Q: How does a small helical protein hold a surface where hydrophobic patches alternate with polar side chains and exposed backbone? The target here is bacterial ribosome-binding factor A.

Its sequence is: MKPFSRAERVSVKIQSTLSELLHKKVSDPRLEMATVTGVKLTDDLRHAQVFFCVSGGKKAKYEALAGFKSASGFLRKSLAGKLGLKFMPALTFVYDESLDYGSHINEVLKSLSVDGDSDTEGESDS

The starting minibinder is: NRRARRAELQIKAEADAAEKRHLKVLQRLQIGYVRAMRRAGGEDQLLVHRRLMRAAQRVKRAIHRSVERAVRLIRQVARAAQ

Predicted structure:
Amino acid sequence: MKPFSRAERVSVKIQSTLSELLHKKVSDPRLEMATVTGVKLTDDLRHAQVFFCVSGGKKAKYEALAGFKSASGFLRKSLAGKLGLKFMPALTFVYDESLDYGSHINEVLKSLSVDGDSDTEGESDS
Amino acid sequence: NRRARRAELQIKAEADAAEKRHLKVLQRLQIGYVRAMRRAGGEDQLLVHRRLMRAAQRVKRAIHRSVERAVRLIRQVARAAQ
Repeated sequence: MKPFSRAERVSVKIQSTLSELLHKKVSDPRLEMATVTGVKLTDDLRHAQVFFCVSGGKKAKYEALAGFKSASGFLRKSLAGKLGLKFMPALTFVYDESLDYGSHINEVLKSLSVDGDSDTEGESDS
Repeated sequence: NRRARRAELQIKAEADAAEKRHLKVLQRLQIGYVRAMRRAGGEDQLLVHRRLMRAAQRVKRAIHRSVERAVRLIRQVARAAQ
């Protein structure tokens, strides 16, 4: 098993601290059900990709992206204070596409409707 | 065909419910992870993190399987209804 790099060690601390902040400090309802699934930090330690998931389909995904964008300054500042880092990386919030399989089901249903099934009157997204 | 459409939507609803349950499991794993990380020191935190990532990967694979099953069933219903 390979030893952990500095970027990996810092990313682990970022992930655990963000998870705690989302659970305890963030009140934005768009982020209430969001879960951090991973953090990738660049080797120069200047940029961190924060991967997340949220239940509730496509609408919840886009609302969570907007919520993270709105909260990013608060989260970065809070993280810097809790970790005591001299240099805090910039955070970019990225939806964890490995969990976006609900969109796939919807695409299959749409393809079946386009194939000549015209009974789409009423709710198509339930 | 309305019967086929209703069956397809029911299959989707069951898959969505399963996904929500799996995402709750991920949330519980994350809560336990935060608690374990607070107790662990130094190199032990890296081991705790690896355990979380392995458990999370198992949940992600379960979600993937559930969705693949739903897609197969939906296509079977659509084929039968022609």

A: It has to cover nonpolar groups while compensating polar ones for the water they lose, and this binder brings two helices to the task. All structures and effects on binding discussed here are computed, not measured. Each candidate is compared with the parent sequence, the best design up to that point.

Q: The binder's Glu43, in helix 2, has no stable target contact. Is E43N a gain-of-affinity substitution?

A: No, predicted affinity is about the same. Asn43 finds no lasting partner either, so the charge here seems to matter little.

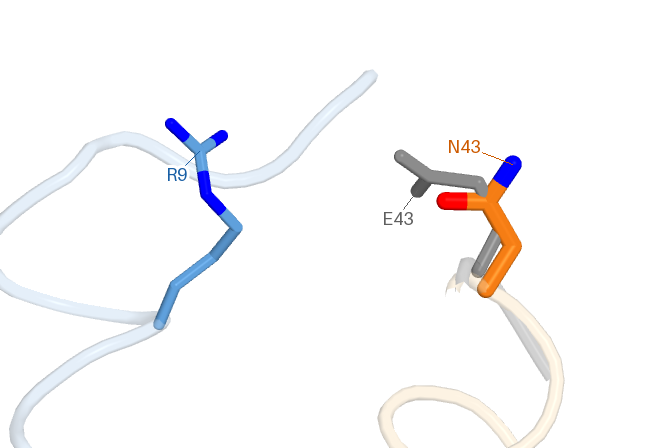
E43N is shown near target Arg9, with the old side chain gray, the new one orange and the target blue. In every panel, a dashed line is a polar contact in that particular model; the description keeps to bonds found in a majority of the models.

Q: Val67, in binder helix 2, rests against target Tyr101 and Ile105. Does V67G bind more tightly than the parent sequence?

A: Yes, it is predicted to, and V67G is carried forward. Gly67 only grazes those residues, but binder Glu19 now hydrogen-bonds to the backbone of target Tyr101 and Gly102, and binder Glu68 meets Tyr101. Glycine usually costs helix stability, but removing bulk may let the neighbors settle closer.

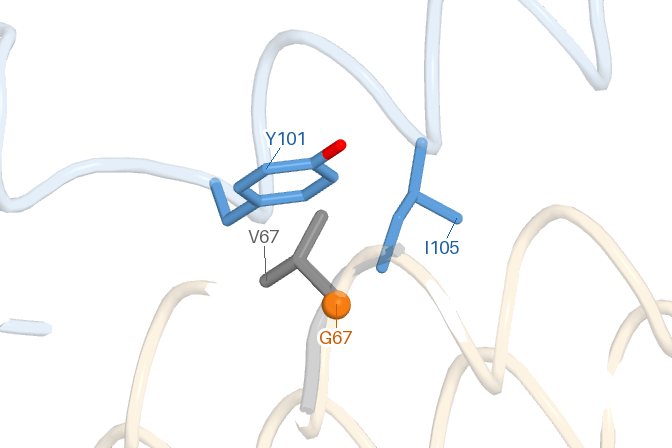
V67G is shown with target Tyr101 and Ile105.

Q: I'm considering ordering R5A. Arg5, early in binder helix 1, hydrogen-bonds to the backbone of target Leu109. Is binding better or worse?

A: Neither, it is predicted to be about the same. Ala5 has no persistent contact, and binder Arg75 leaves target Val108, suggesting that these interactions are dispensable.

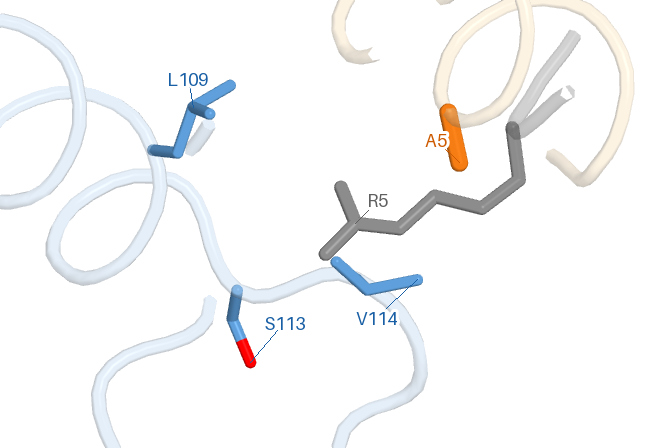
R5A is shown with target Leu109, Ser113 and Val114.

Q: Gln30, in binder helix 1, touches target Thr35 and hydrogen-bonds to Ser19 and the Val36 backbone. Does Q30Y raise affinity?

A: No, computed affinity is essentially unchanged. Tyr30 lies along the target strand from Thr35 to Thr37 and bonds to the Thr37 backbone, while binder Leu23 loses target Cys53. The gains and losses may cancel.

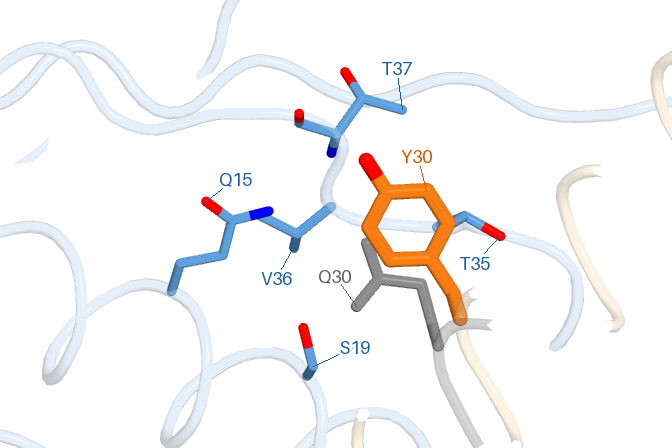
Q30Y is shown with target Ser19, Thr35, Val36 and Thr37.

Q: Lys12, in binder helix 1, lies against target Ile105 and Leu109. Does K12M bind more tightly?

A: No, predicted binding is far weaker, so Lys12 stays. Met12 keeps Leu109 but loses Ile105. Binder Arg5 and Glu19 lose their bonds to the target backbone at Leu109 and Tyr101, respectively. Binder Tyr33 gains target Gln15, and binder Lys60 trades target Ser98 for a salt bridge with Asp96, evidently without compensating. Lysine may suit this spot because it combines a nonpolar stem with a charged tip.

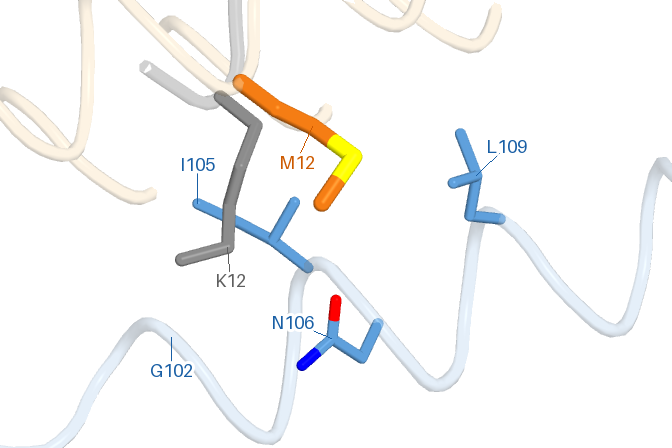
K12M is shown with target Ile105, Asn106 and Leu109.

Q: Gln27, in binder helix 1, hydrogen-bonds to the backbone of target Glu32. Would Q27H be a better or worse one to order?

A: Better; modelled binding improves, and Q27H joins the parent sequence. His27 sits against target Met33 and hydrogen-bonds to Thr35. Binder Leu23, Gln30 and Tyr33 gain target Leu99, the Ala34 backbone and Gln15, respectively, although binder Lys60 loses Ser98. A flat ring probably covers the methionine better than a flexible amide does.

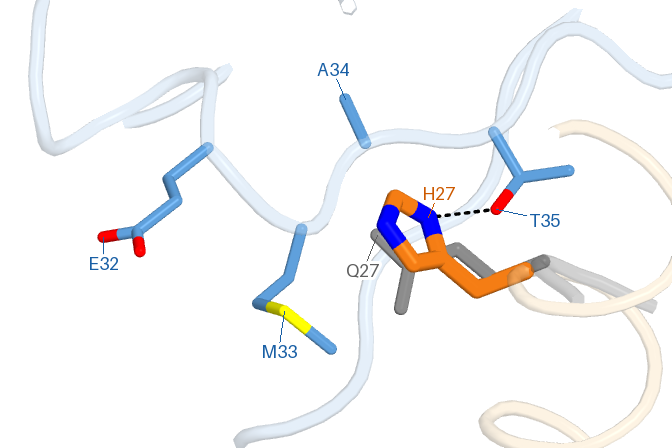
Q27H is shown with target Glu32, Met33, Ala34 and Thr35.

Q: His49, in binder helix 2, contacts target Val12 and Gln15. Does H49F bring a gain in affinity?

A: No, it reduces predicted affinity. Phe49 touches the same residues, but binder Gln30 loses its bond to the target's Ala34 backbone, and binder Tyr33 loses Gln15. The larger, nonpolar ring may fit poorly beside Gln15 and shift its neighbors, though its own contacts don't explain the drop.

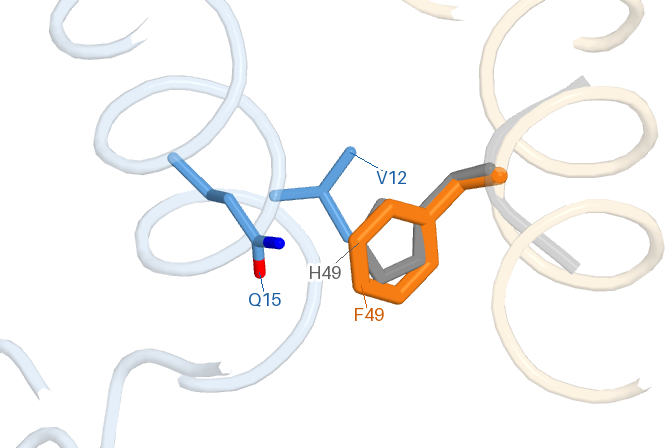
H49F is shown with target Val12 and Gln15.

Q: Lys20, in binder helix 1, just brushes Ser55 in a target loop. Is K20E a tighter binder than the parent sequence?

A: Yes, the prediction is tighter binding, and K20E is kept. Binder Glu20 settles against Ser55 and hydrogen-bonds to the backbone of target Gly56. Binder Lys24 also reaches Ser55, binder Leu26 meets target Leu99, and binder His27 bonds to the target's Glu32 backbone. A carboxylate can accept a hydrogen bond from a backbone amide, as lysine's amine cannot, which may anchor the loop.

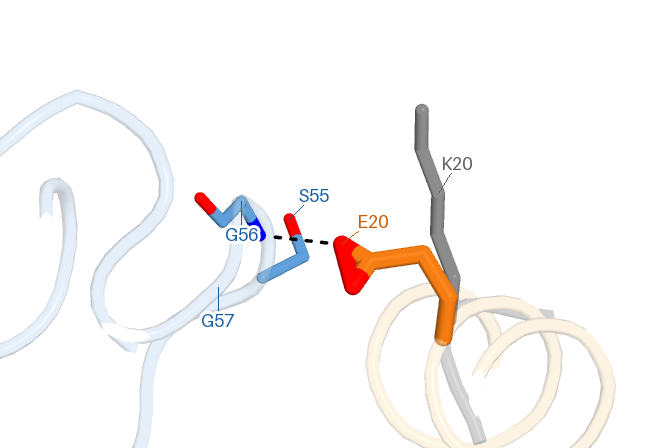
K20E is shown with target Ser55, Gly56 and Gly57.

Q: Arg6, in binder helix 1, has no lasting partner on the target. If I order R6E, should I expect better or worse binding?

A: Neither, expect about the same. Glu6 is also unengaged, which is probably why reversing the charge is tolerated.

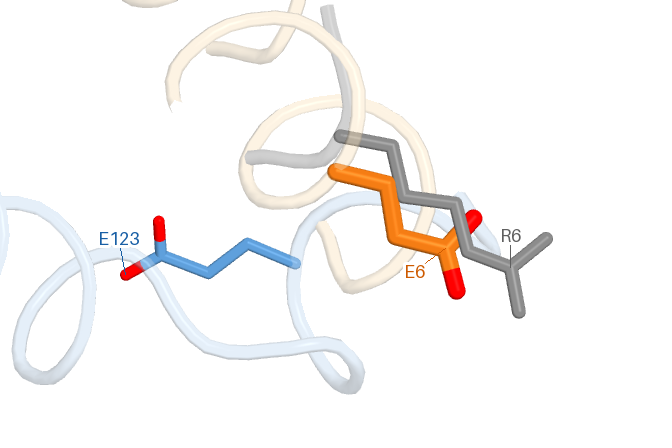
R6E is shown with target Glu123.

Q: Leu46, in binder helix 2, nestles against target Phe4 and Val12. Is L46F a gain-of-affinity substitution?

A: No, modelled affinity stays level. Phe46 retains those partners and adds target Met1 and Arg9. Both are flexible side chains near the end of the chain, so touching them may be worth little.

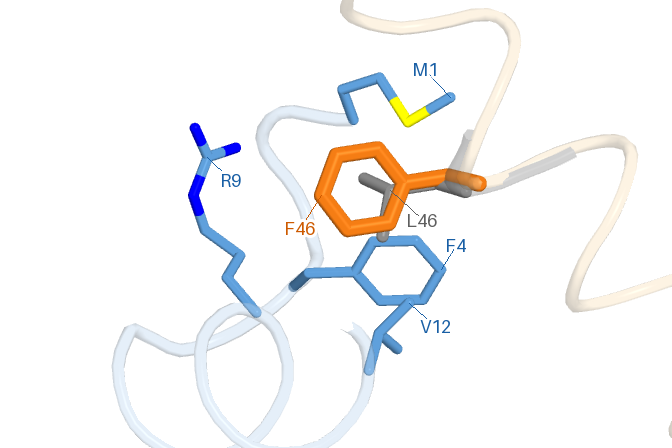
L46F is shown with target Met1, Phe4, Arg9 and Val12.

Q: Ile63, in binder helix 2, makes only glancing contact with target Leu99 and Tyr101. Does I63H bind more tightly?

A: No, predicted binding is essentially unchanged. His63 contacts both and hydrogen-bonds to the Leu99 backbone. Binder His64 and Glu68 gain hydrogen bonds to Tyr101, but His64 gives up its close fit against that ring and its bond to the target's Ser98 backbone. It looks like an even exchange.

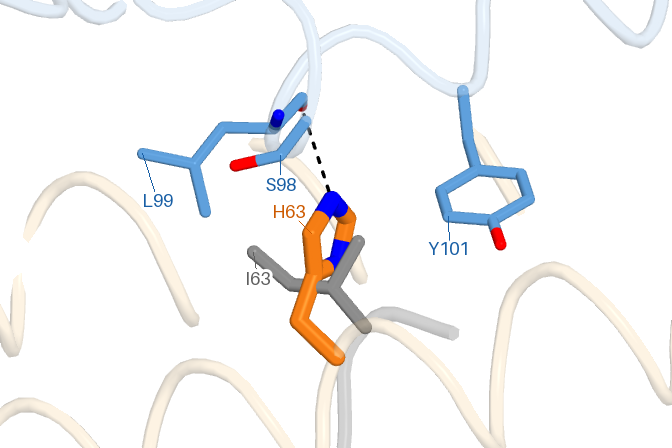
I63H is shown with target Ser98, Leu99 and Tyr101.

Q: Leu23, in binder helix 1, touches target Cys53, Ser55 and Leu99. Does the L23V candidate bind better or worse?

A: Neither, according to the predictions. Val23 swaps Leu99 for target Val54, while binder Ile63 picks up Leu99 and binder His27 loses its bond to the target's Glu32 backbone. Either aliphatic side chain seems adequate for this patch.

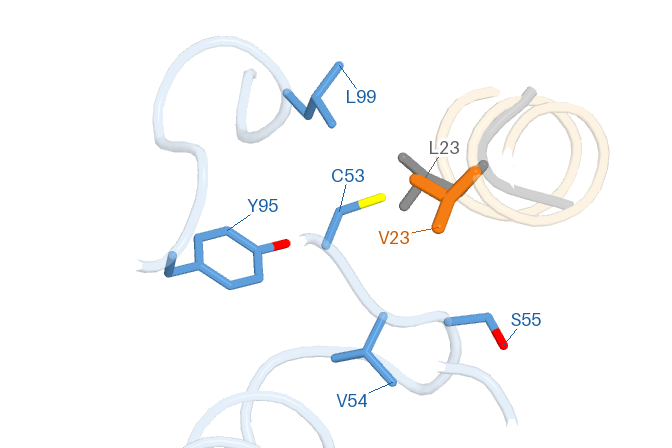
L23V is shown with target Cys53, Val54, Ser55 and Leu99.

Q: Asn1, at the binder's nonhelical tip, makes no consistent target contact. Does N1V improve affinity?

A: No, computed affinity is much the same. Val1 doesn't engage the target either, so its nonpolar surface presumably goes unused.

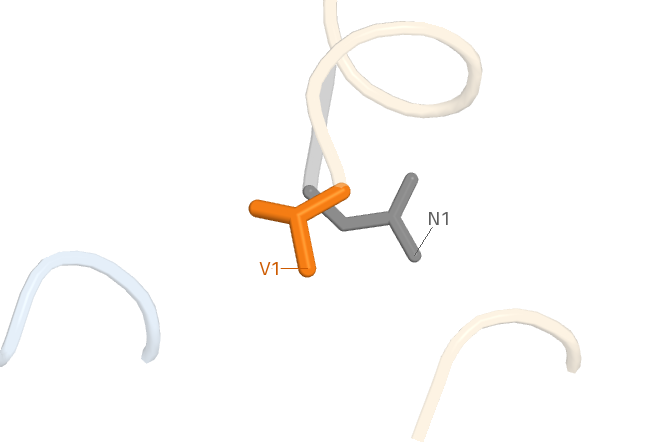
N1V is shown with no target residue close enough to draw.

Q: Back at binder Ile63, which skims target Leu99 and Tyr101, does I63Q bind more tightly than the parent sequence?

A: No, modelled binding is essentially unchanged. Gln63 touches Leu99 and bonds to its backbone, and binder Glu68 bonds to Tyr101. However, binder His64 loses its hold on target Ser98 and Tyr101, and binder His27 its bond to target Glu32. As with histidine, new polar contacts seem to come at the expense of existing ones.

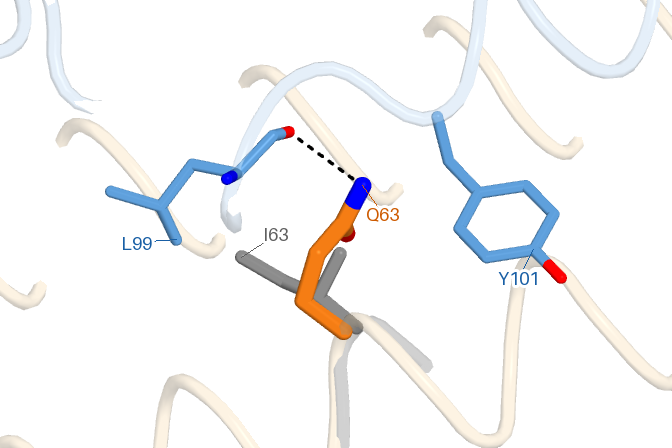
I63Q is shown with target Leu99 and Tyr101.

Q: Glu19, in binder helix 1, bonds to the backbone of target Tyr101 and Gly102 but sits against Asp100, which is also negative. I'm weighing an order for E19Q. Better or worse?

A: Neither, predicted binding is about the same. Gln19 removes the like-charge pairing and hydrogen-bonds to target Asp100 and the backbone of Leu99 and Tyr101, losing Gly102. Relief from repulsion may be offset by giving up a strong, charged acceptor.

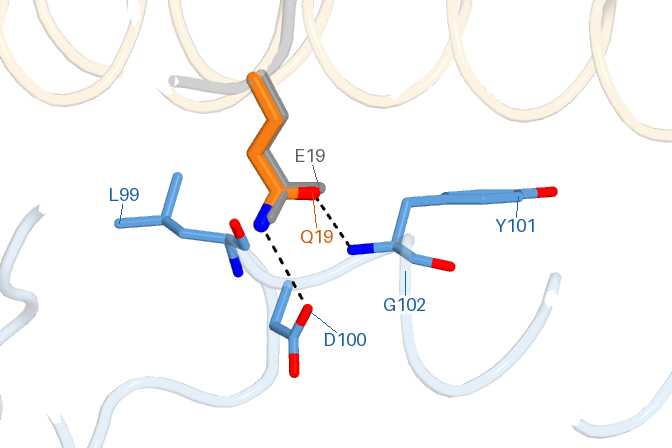
E19Q is shown with target Leu99, Asp100, Tyr101 and Gly102.

Q: Binder His27 now covers target Met33 and hydrogen-bonds to Thr35 and the backbone of Glu32 and Ala34. Is H27F a gain-of-affinity substitution?

A: No, predicted affinity holds steady. Phe27 still covers Met33 and bonds to Thr35 through its own backbone. Its side chain cannot form histidine's hydrogen bonds, which suggests that the ring against Met33 is what counts here.

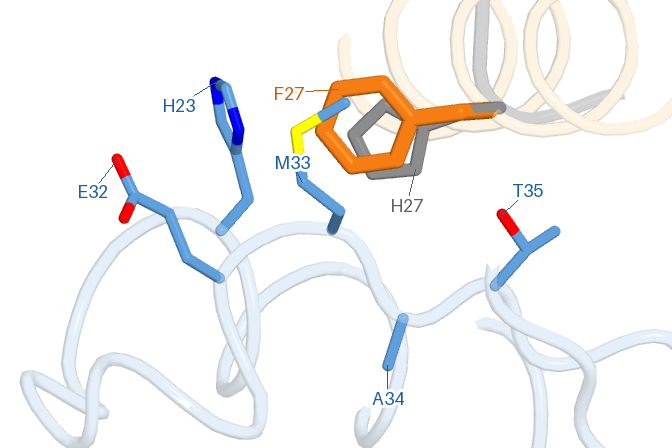
H27F is shown with target Glu32, Met33, Ala34 and Thr35.

Q: In the parent sequence, binder Arg5 leans on target Leu109 and bonds to its backbone. Does R5V bind more tightly?

A: No, computed binding is essentially unchanged. Val5 makes no sustained contact, while binder Glu8 comes to rest on Leu109. Together with the alanine candidate, this implies that the arginine is replaceable.

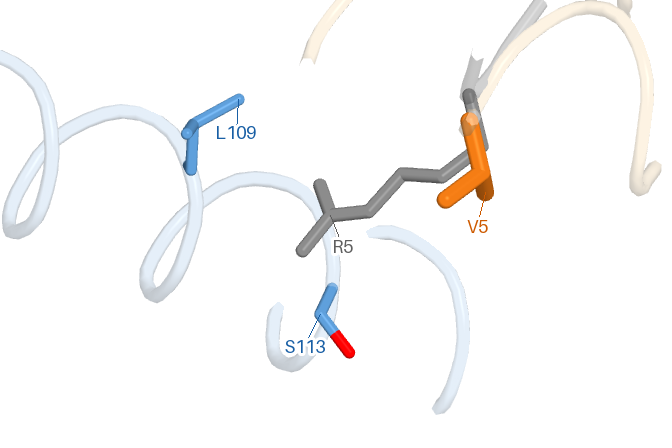
R5V is shown with target Leu109 and Ser113.

Q: Which design ranks highest overall?

A: The one combining K20E/Q27H/V67G. It is predicted to bind far better than the starting sequence, and its interface is modelled with confidence.

Its sequence is: NRRARRAELQIKAEADAAEERHLKVLHRLQIGYVRAMRRAGGEDQLLVHRRLMRAAQRVKRAIHRSGERAVRLIRQVARAAQ

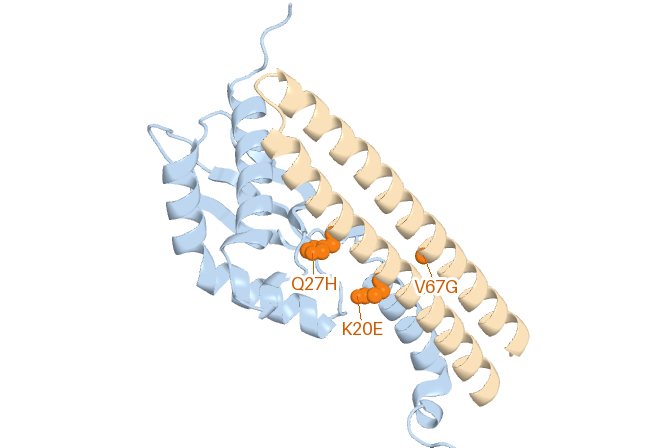
The whole final complex has the target in pale blue and the binder in pale orange, with side chains that differ from the start as orange spheres.

Q: What does this target want from a binder?

A: Along binder helix 1, the predictions favor lysine at 12 against target Ile105, Asn106 and Leu109, and an acceptor such as glutamate at 20 for the target's Gly56 backbone. They also favor a ring at 27, histidine or phenylalanine, over target Met33. Leucine or valine serves at binder position 23, glutamate or glutamine at 19, and glutamine or tyrosine at 30.

On binder helix 2, they favor glycine over valine at 67, apparently leaving room for target Tyr101 and Ile105, and histidine at 49 beside target Val12 and Gln15. Leucine or phenylalanine at 46 covers target Phe4. Binder Val71, Ile74 and Ala78 meet target Val108, Leu109 and Leu112, although no candidate tests that hydrophobic stripe.

The predictions argue against methionine at 12 above all, and against phenylalanine at 49, both of which replace a polar group with a nonpolar one. They show no benefit from the substitutions at binder positions 1, 5, 6 and 43, or from polar residues at 63 that gain hydrogen bonds while their neighbors lose contacts.